The target was an SRPBCC family protein from Gammaproteobacteria: MTQRLQICETLPLPIDVAFARLADHQRLGAALGVPVKRTRDGEGDVNGLGSVRTIGFRPLEVDETITRFDPPSRIDYRISRGSPLRDHRASIIFSANGNATEVTWNIEFDTTPRLLGPVVNRALGLGLRHALRKIGRSA

The starting binder was an antibody Fv: VH: EVQLQQSGPELVKPGASVKMSCKASGYTFTDSVIHWNKQSHGKSLEWIGYIIPRFGIPGYNHKFKGKATLTVDKSSSTAYMDVRTLTSEDSAVYYCGRTLPGGEFYWGQGTTLTVSS VL: DVLMTQTPLSLPVSLGDQASISCRSSQTLLPYSGNNYLEWYLQKPGQSPKLLIYKTSNRFSGVPDRFSGSGSGTDFTLKISRVEAEDLGVYYCFQFIGFRGTFGGGTKLEIK

Folding the sequences together gives this model.
Amino acid sequence: MTQRLQICETLPLPIDVAFARLADHQRLGAALGVPVKRTRDGEGDVNGLGSVRTIGFRPLEVDETITRFDPPSRIDYRISRGSPLRDHRASIIFSANGNATEVTWNIEFDTTPRLLGPVVNRALGLGLRHALRKIGRSA
Amino acid sequence: EVQLQQSGPELVKPGASVKMSCKASGYTFTDSVIHWNKQSHGKSLEWIGYIIPRFGIPGYNHKFKGKATLTVDKSSSTAYMDVRTLTSEDSAVYYCGRTLPGGEFYWGQGTTLTVSS
Amino acid sequence: DVLMTQTPLSLPVSLGDQASISCRSSQTLLPYSGNNYLEWYLQKPGQSPKLLIYKTSNRFSGVPDRFSGSGSGTDFTLKISRVEAEDLGVYYCFQFIGFRGTFGGGTKLEIK
């Protein structure tokens, strides 16, 4: 059964700043409290199209590849290696709201076993929402 | 050795469509982004779009959206471009290319398309 | 879309001359990482383009040091300190900010 997760947060940041913070692979890792290393540079921007971030420690590393990079409004990515999540796809959508930014983070995936899906969904939802609030509070 | 081998020349009539290929070798096909470019005779290059072979996800220059369709076959390490509703303005050399880490960009040899009545 | 305006369209030179080619973008090419991702290519007759300069100023492997790139924001320059016969051909600038790529119109470097 496909899991769907949508996180909506308003960050007290201008859209270009919100985009820059979430686009930075290492800064996002710091906000999540997990190790993140950029293992392939993107095109047009080191964190842009085709860039890869490696998340975690050996042997539990996950790679994510940026599949769309459309400043200031949208980033898409997918898991490209190392996760039990199947058919994973994600988008981060940015919309200006005055001097603030509405961030909508959509994630879809399957798991094996299927009963793991709701647990992973809840854990991701809590973790990503916390990371967004942390990024929004930073100076 | 990295190579991008493109299909041979095409001579087609207006209104038809054509599918040209770009076969990759010497690297892991799914670890790249493939770009397509158009060059009309005596003119500059135009960027058509990209495709991410691992996922089959294309992105298009708005000028070519609906005109060109980018696909991949991972099992044969081949990228494809379909160009539809051909006119004489579509006569050009079409290049595929890829970027490697560190900025290196490899071009295929080009496919010449001639649209003639 | 980002428009790339290249000047001059034709640049006649004598061998040994310094040559300078300009590329101007319709918007700033500074990506969010702070790097300018502007590339320069040379296309000789009957050949595919070949990369000369990436990230505005970095020479690609095997490119002679008489080639240099500079610029930032909207204005970018390729210089050839002493033109040799092998340098003749058409030069293109290229940018890929976001998910859209744009080439300049080309500059033909040719003998007077």
């Amino acid at each position: 059964m496909t899991q769907r997760l949508q996180i909506c947060e308003t960050l007290p940041l201008p859209i270009d700043v919100a985009f820059a913070r979430l686009a930075d692979h290492q800064r996002l890792g710091a906000a999540l409290g997990v190790p993140v290393k950029r293992t392939r540079d993107g095109e047009g921007d080191v964190n842009g199209l085709g860039s890869v971030r490696t998340i975690g420690f050996r042997p539990l590393e996950v790679d994510e590849t940026i599949t769309r990079f459309d400043p200031p409004s949208r980033i898409d990515y997918r898991i490209s290696r190392g996760s039990p999540l199947r058919d994973h796809r994600a988008s981060i959508i940015f919309s200006a709201n005055g001097n603030a930014t509405e961030v909508t983070w959509n994630i879809e995936f399957d798991t094996t076993p299927r009963l793991l899906g709701p647990v992973v969904n809840r854990a991701l939802g809590l973790g990503l929402r916390h990371a967004l609030r942390k990024i929004g509070r930073s100076a | 050795e990295v190579q991008l081998q493109q299909s041979g020349p095409e001579l087609v009539k207006p209104g038809a469509s054509v599918k040209m290929s770009c076969k990759a070798s010497g690297y892991t096909f799914t670890d790249s982004v493939i770009h397509w470019n158009k060059q009309s005779h005596g003119k500059s290059l135009e960027w058509i779009g990209y495709i991410i072979p691992r996922f089959g996800i294309p992105g298009y220059n708005h000028k070519f959206k609906g005109k060109a369709t980018l696909t991949v076959d991972k099992s044969s390490s081949t990228a494809y471009m379909d160009v539809r509703t051909l006119t004489s303005e579509d006569s050009a050399v079409y290049y595929c290319g890829r970027t490697l880490p560190g900025g290196e960009f490899y071009w295929g040899q080009g496919t010449t398309l001639t649209v003639s009545s | 879309d980002v428009l790339m305006t290249q000047t001059p369209l034709s640049l006649p030179v004598s061998l040994g001359d310094q040559a300078s080619i300009s590329c101007r973008s319709s918007q700033t090419l500074l990506p969010y990482s702070g790097n300018n991702y502007l590339e320069w290519y040379l296309q000789k007759p009957g050949q595919s383009p070949k990369l000369l300069i990436y990230k505005t100023s970095n020479r690609f492997s095997g490119v002679p040091d008489r080639f240099s790139g500079s610029g930032s924001g909207t204005d970018f320059t390729l210089k050839i300190s002493r033109v040799e016969a092998e340098d003749l051909g058409v030069y293109y600038c290229f940018q890929f900010i976001g998910f859209r790529g744009t080439f300049g119109g080309g500059t033909k470097l040719e003998i007077k």

The site combined a target loop running through Glu43, Asp45 and Leu49, strands bearing Thr67, Arg68, Asp70 and Arg78, and a helical patch at Asp16, Phe19 and Ala20. Numbering is sequential along each chain and follows no antibody scheme. All structures and binding outcomes here came from computation, and none from experiment. Each substitution was made in the best design so far, called the reference.

The first step changed light-chain Ile97, which rested against target Gly44, to Leu. Predicted engagement of the target persisted essentially unchanged, and the reference stood. Leucine made no steady contact, suggesting that the touch on Gly44 contributed little.

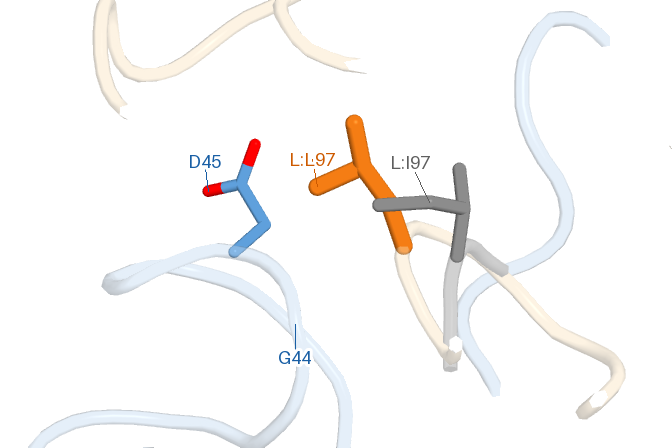
Light-chain Ile97 (gray) to Leu (orange), with target Gly44 and Asp45 in blue. These views use one predicted model apiece and draw its polar contacts as dashes; the text goes by what most predictions agree on, which may be fewer bonds.

Heavy-chain Ile52 to Leu altered a CDR-H2 residue lying against target Thr67. The computed verdict was about the same binding, so isoleucine stayed. Leucine also met Thr67, which apparently accepted either branching pattern.

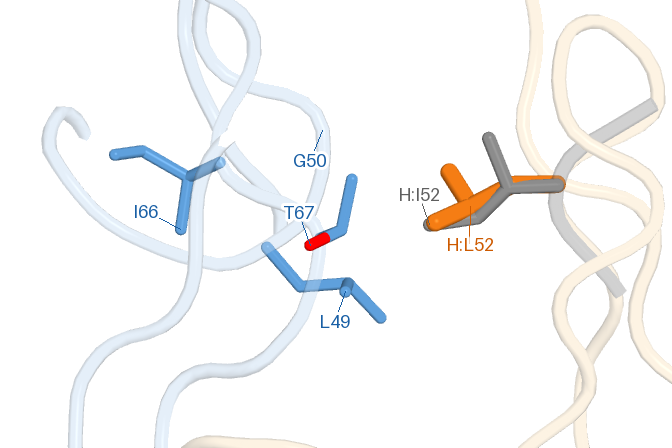
Heavy-chain Ile52 to Leu, with target Leu49, Gly50, Ile66 and Thr67.

Light-chain Tyr32 to Glu replaced a CDR-L1 ring that contacted target Asp16, Phe19, Ala20 and Pro71. The tyrosine also hydrogen-bonded to Asp16 and, through its backbone, to target Asp45. All told, the variant was predicted to bind more weakly and was dropped. It could not be placed reliably, but glutamate probably sacrificed the ring's nonpolar contacts while bringing negative charge near two aspartates.

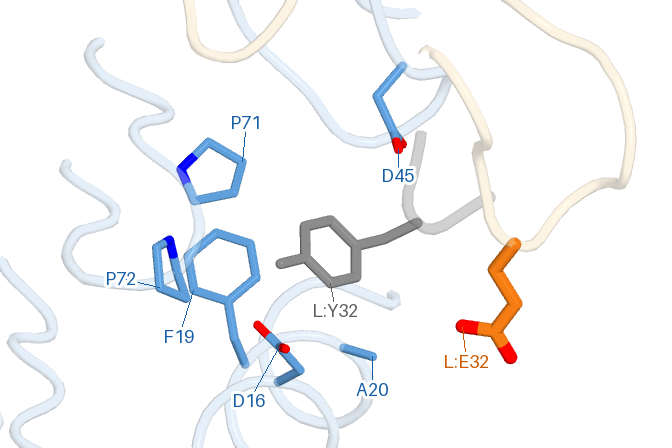
Light-chain Tyr32 to Glu, laid onto the earlier design's pose, with target Asp16, Phe19, Ala20, Asp45 and Pro71.

Light-chain Asn35, which only grazed target Val46 from CDR-L1, was next changed to Lys. Modelled engagement intensified greatly, and the variant became the reference. Lysine had no steady partner on the target, so contacts did not explain the gain. Longer-range attraction to the acidic loop was one possibility.

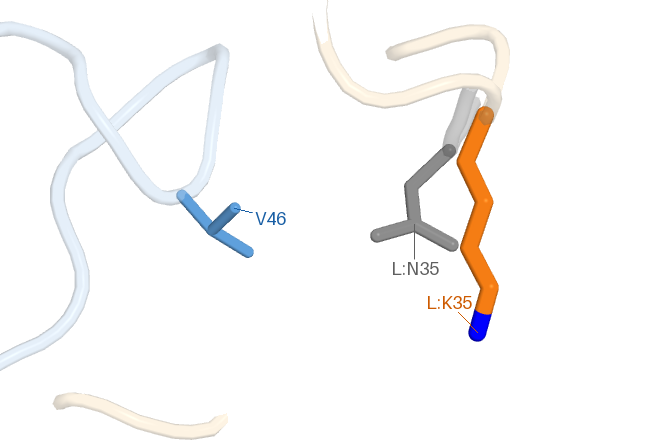
Light-chain Asn35 to Lys, with target Val46.

Heavy-chain Ile57 to Phe changed a CDR-H2 side chain seated against target Thr67 and Arg78. The verdict was sharply reduced predicted binding, and the reference was kept. No dependable pose emerged, though the rigid ring may have been too large for the space beside the strands.

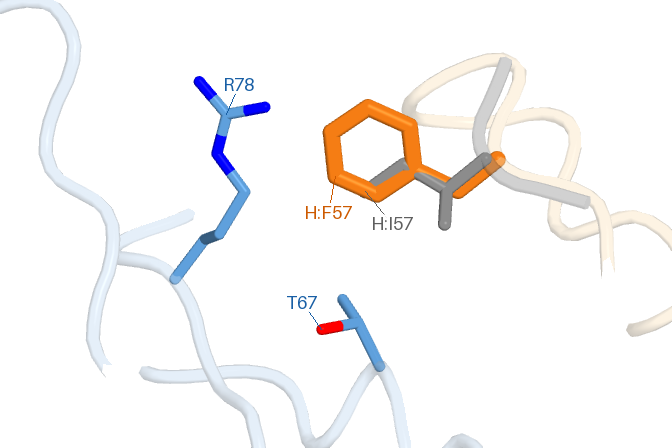
Heavy-chain Ile57 to Phe, with target Thr67 and Arg78.

The next step took light-chain Phe99, in CDR-L3, to Arg. In the reference, its ring lay against target Arg68 and Asp70. Overall, the variant was predicted to bind far more strongly, and it became the reference. Arginine kept contact with Arg68 and formed a salt bridge with Asp70, which presumably outweighed the repulsion between the two arginines.

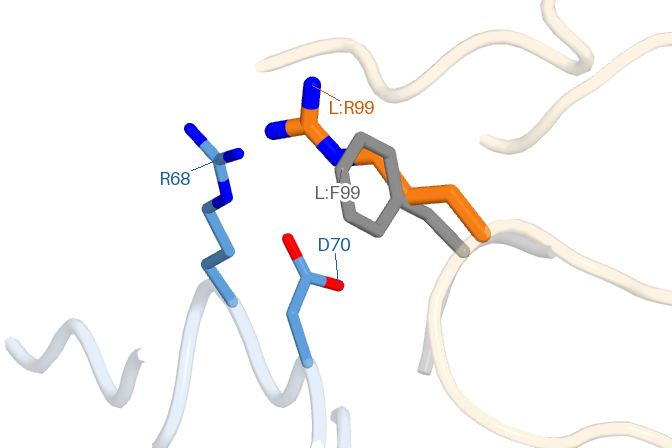
Light-chain Phe99 to Arg, with target Arg68 and Asp70.

Heavy-chain Thr99 to Tyr enlarged a CDR-H3 residue that just brushed target Glu43. Computed engagement waned, and threonine was retained. Tyrosine made fuller contact with Glu43, so added contact alone was no guide. Covering a carboxylate with a ring may have cost it favorable hydration.

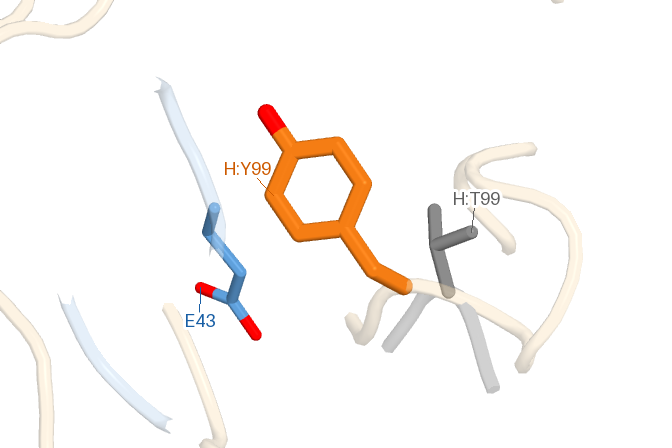
Heavy-chain Thr99 to Tyr, with target Glu43.

Heavy-chain Tyr50 to Leu replaced a CDR-H2 residue that leaned on target Leu49 and hydrogen-bonded to the backbone of target Thr67. The prediction was greatly reduced binding, and the substitution was discarded. Leucine still reached Leu49 but could not supply the hydrogen bond. Packing also lapsed between heavy-chain His35 and target Glu43, and between light-chain Arg99 and target Arg68, suggesting that tyrosine helped seat the wider interface.

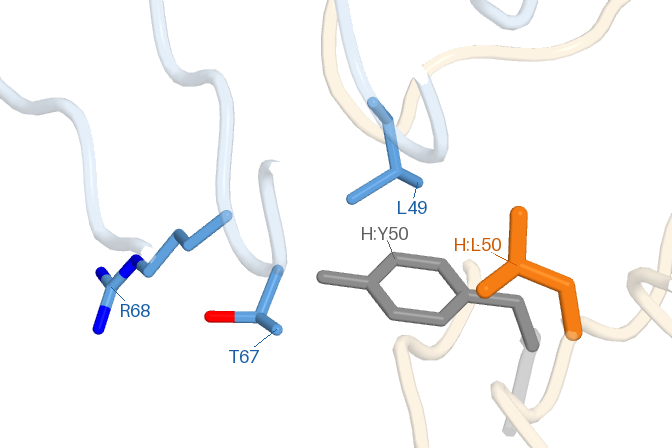
Heavy-chain Tyr50 to Leu, with target Leu49, Thr67 and Arg68.

Heavy-chain Ile57 to Val revisited the contact with target Thr67 and Arg78. On balance, the variant was expected to bind about as well, leaving the reference in place. Valine only skimmed both residues. Meanwhile, heavy-chain Phe55 gained contact with target Ile79, and light-chain Tyr37 lost it with target Val46. The position seemed to tolerate shrinking much better than enlargement.

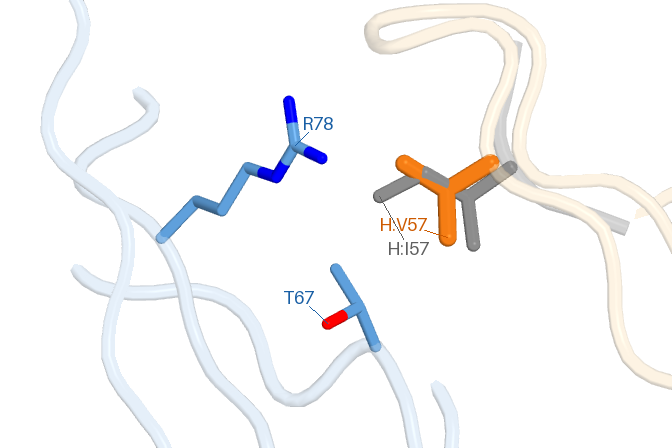
Heavy-chain Ile57 to Val, with target Thr67 and Arg78.

Light-chain Phe96, a CDR-L3 residue pressed against target Glu43 and Leu49, was changed to Trp. Predicted engagement fell steeply, and phenylalanine stayed. Tryptophan made only glancing contact with those residues and target Gly44. Light-chain Tyr37 lost its packing against target Val46, and light-chain Lys55 its salt bridge with target Asp41. The larger ring probably disturbed the fit of the whole loop.

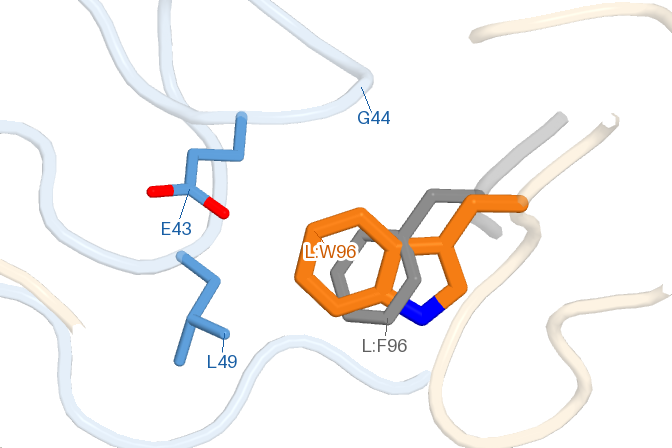
Light-chain Phe96 to Trp, with target Glu43, Gly44 and Leu49.

Heavy-chain Val33 to Ile lengthened a CDR-H1 side chain that touched target Glu43. The computed verdict was improved binding, and this variant became the reference. Isoleucine contacted target Leu49 instead, plausibly a better partner for a hydrocarbon side chain. The gain came although heavy-chain His35 and Phe55 lost their packing against target Glu43 and Thr65, respectively.

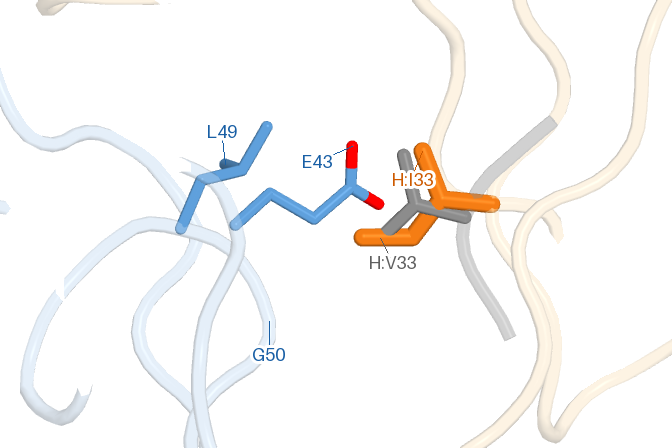
Heavy-chain Val33 to Ile, with target Glu43, Leu49 and Gly50.

Heavy-chain Ile52 to Leu was then repeated in this new setting, where isoleucine still lay against target Thr67. All told, the variant was modelled to bind much the same and was not adopted. Leucine reached target Leu49 as well as Thr67, and the packing lost in the previous step returned. However, heavy-chain Tyr50 lost its hydrogen bond, heavy-chain Arg54 and Phe55 left target Ser80, and light-chain Glu39 came near the like charge of target Glu43. Gains and losses appeared to cancel.

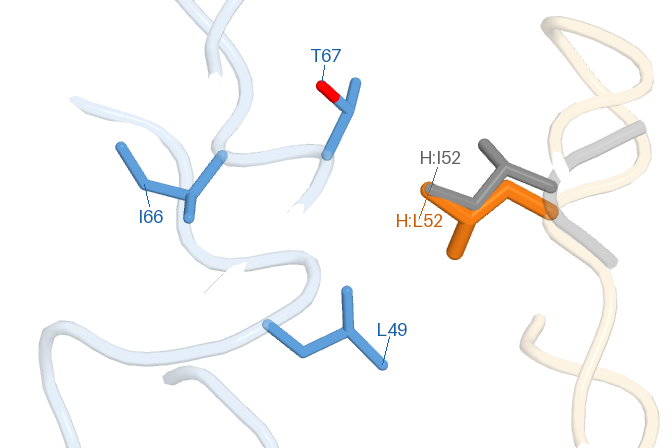
Heavy-chain Ile52 to Leu, with target Leu49, Ile66 and Thr67.

Heavy-chain His35 to Tyr exchanged a CDR-H1 residue that hydrogen-bonded to target Glu43. Predicted engagement waned markedly, and histidine was kept. The variant's pose was too uncertain to assign contacts. The longer tyrosine may have been unable to offer a hydrogen bond in the same space.

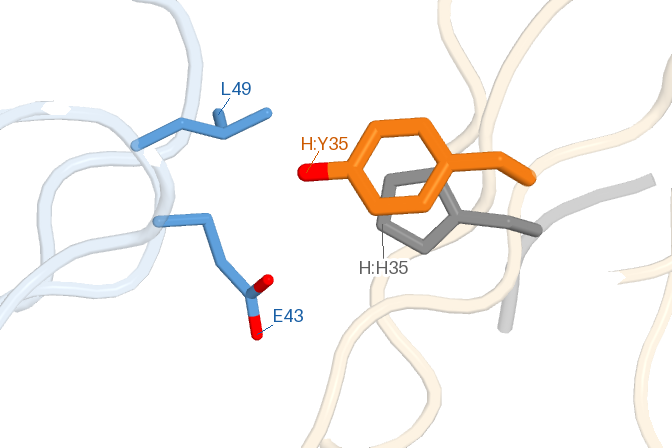
Heavy-chain His35 to Tyr, with target Glu43 and Leu49.

Heavy-chain Tyr50 to Asp returned to the ring that spanned target Leu49 and the Thr67 backbone. The modelled verdict was much weaker binding, and the reference held. Aspartate scarcely reached Leu49 and lacked the hydrogen bond. Heavy-chain His35 regained packing against target Glu43, but light-chain Ile97 and Arg99 parted from target Pro71 and Arg68, respectively. Since the same bond had vanished without net cost when heavy-chain Ile52 became Leu, the tyrosine's ring probably mattered in its own right.

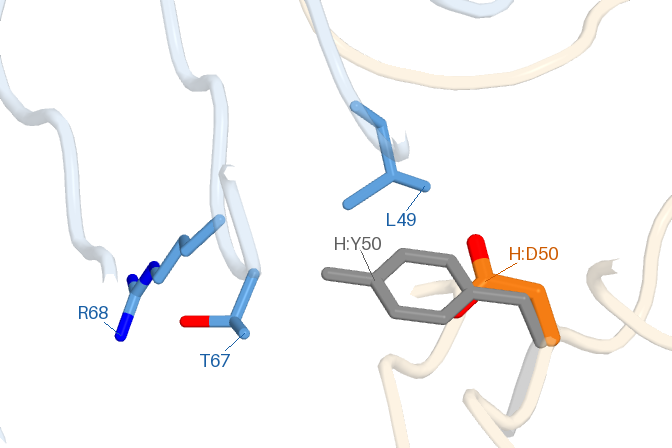
Heavy-chain Tyr50 to Asp, with target Leu49, Thr67 and Arg68.

Light-chain Arg99 to Tyr replaced the residue that lay beside target Arg68 and formed a salt bridge with target Asp70. Overall, the variant was predicted to bind more weakly, so arginine remained. Tyrosine contacted and hydrogen-bonded to Arg68 but lost Asp70. Heavy-chain Phe55 regained target Thr65, while light-chain Ser33 lost a hydrogen bond to target Asp45 and light-chain Tyr37 lost target Val46. With both aromatic residues trailing arginine, charge pairing with Asp70 seemed the likely advantage.

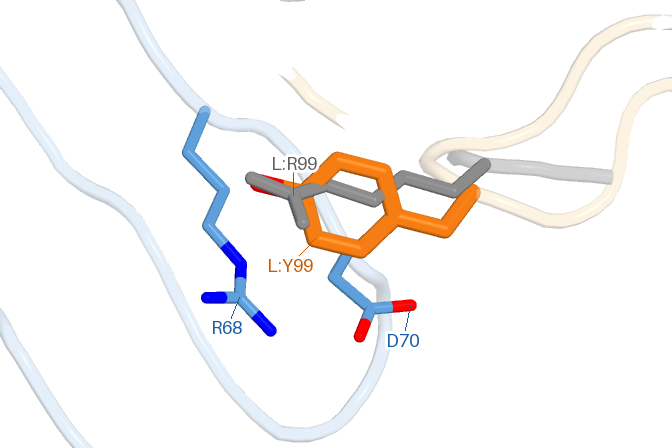
Light-chain Arg99 to Tyr, with target Arg68 and Asp70.

The best design carried light-chain Asn35 to Lys, light-chain Phe99 to Arg and heavy-chain Val33 to Ile. Its interface was modelled with confidence, and it was predicted to bind far better than the start: VH: EVQLQQSGPELVKPGASVKMSCKASGYTFTDSIIHWNKQSHGKSLEWIGYIIPRFGIPGYNHKFKGKATLTVDKSSSTAYMDVRTLTSEDSAVYYCGRTLPGGEFYWGQGTTLTVSS VL: DVLMTQTPLSLPVSLGDQASISCRSSQTLLPYSGKNYLEWYLQKPGQSPKLLIYKTSNRFSGVPDRFSGSGSGTDFTLKISRVEAEDLGVYYCFQFIGRRGTFGGGTKLEIK

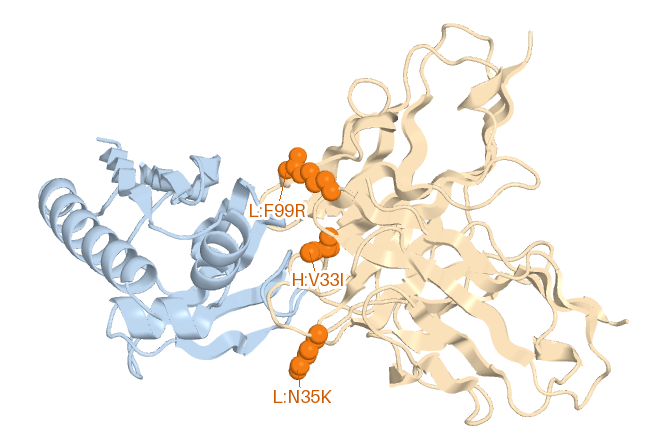
The whole final complex, with the target pale blue, the binder pale orange and the substituted side chains as orange spheres.

The predictions favored a binder that fitted closely around the target's acidic loop. Heavy-chain His35 and Thr99 offered compact hydrogen-bonding groups to target Glu43, while heavy-chain Ile33, heavy-chain Tyr50 and light-chain Phe96 gave target Leu49 aliphatic and aromatic neighbors. Light-chain Tyr32 covered the helical patch with its ring. Along the strands, medium-sized aliphatic residues sufficed at heavy-chain positions 52 and 57. Positive charge was favored at light-chain position 99, opposite target Asp70, and at light-chain position 35, where no direct partner was evident.

The changes to avoid, on these predictions, were trading heavy-chain Tyr50 for leucine or aspartate, putting an acid in place of light-chain Tyr32, and introducing bulkier aromatic side chains at heavy-chain positions 35, 57 and 99 or light-chain position 96.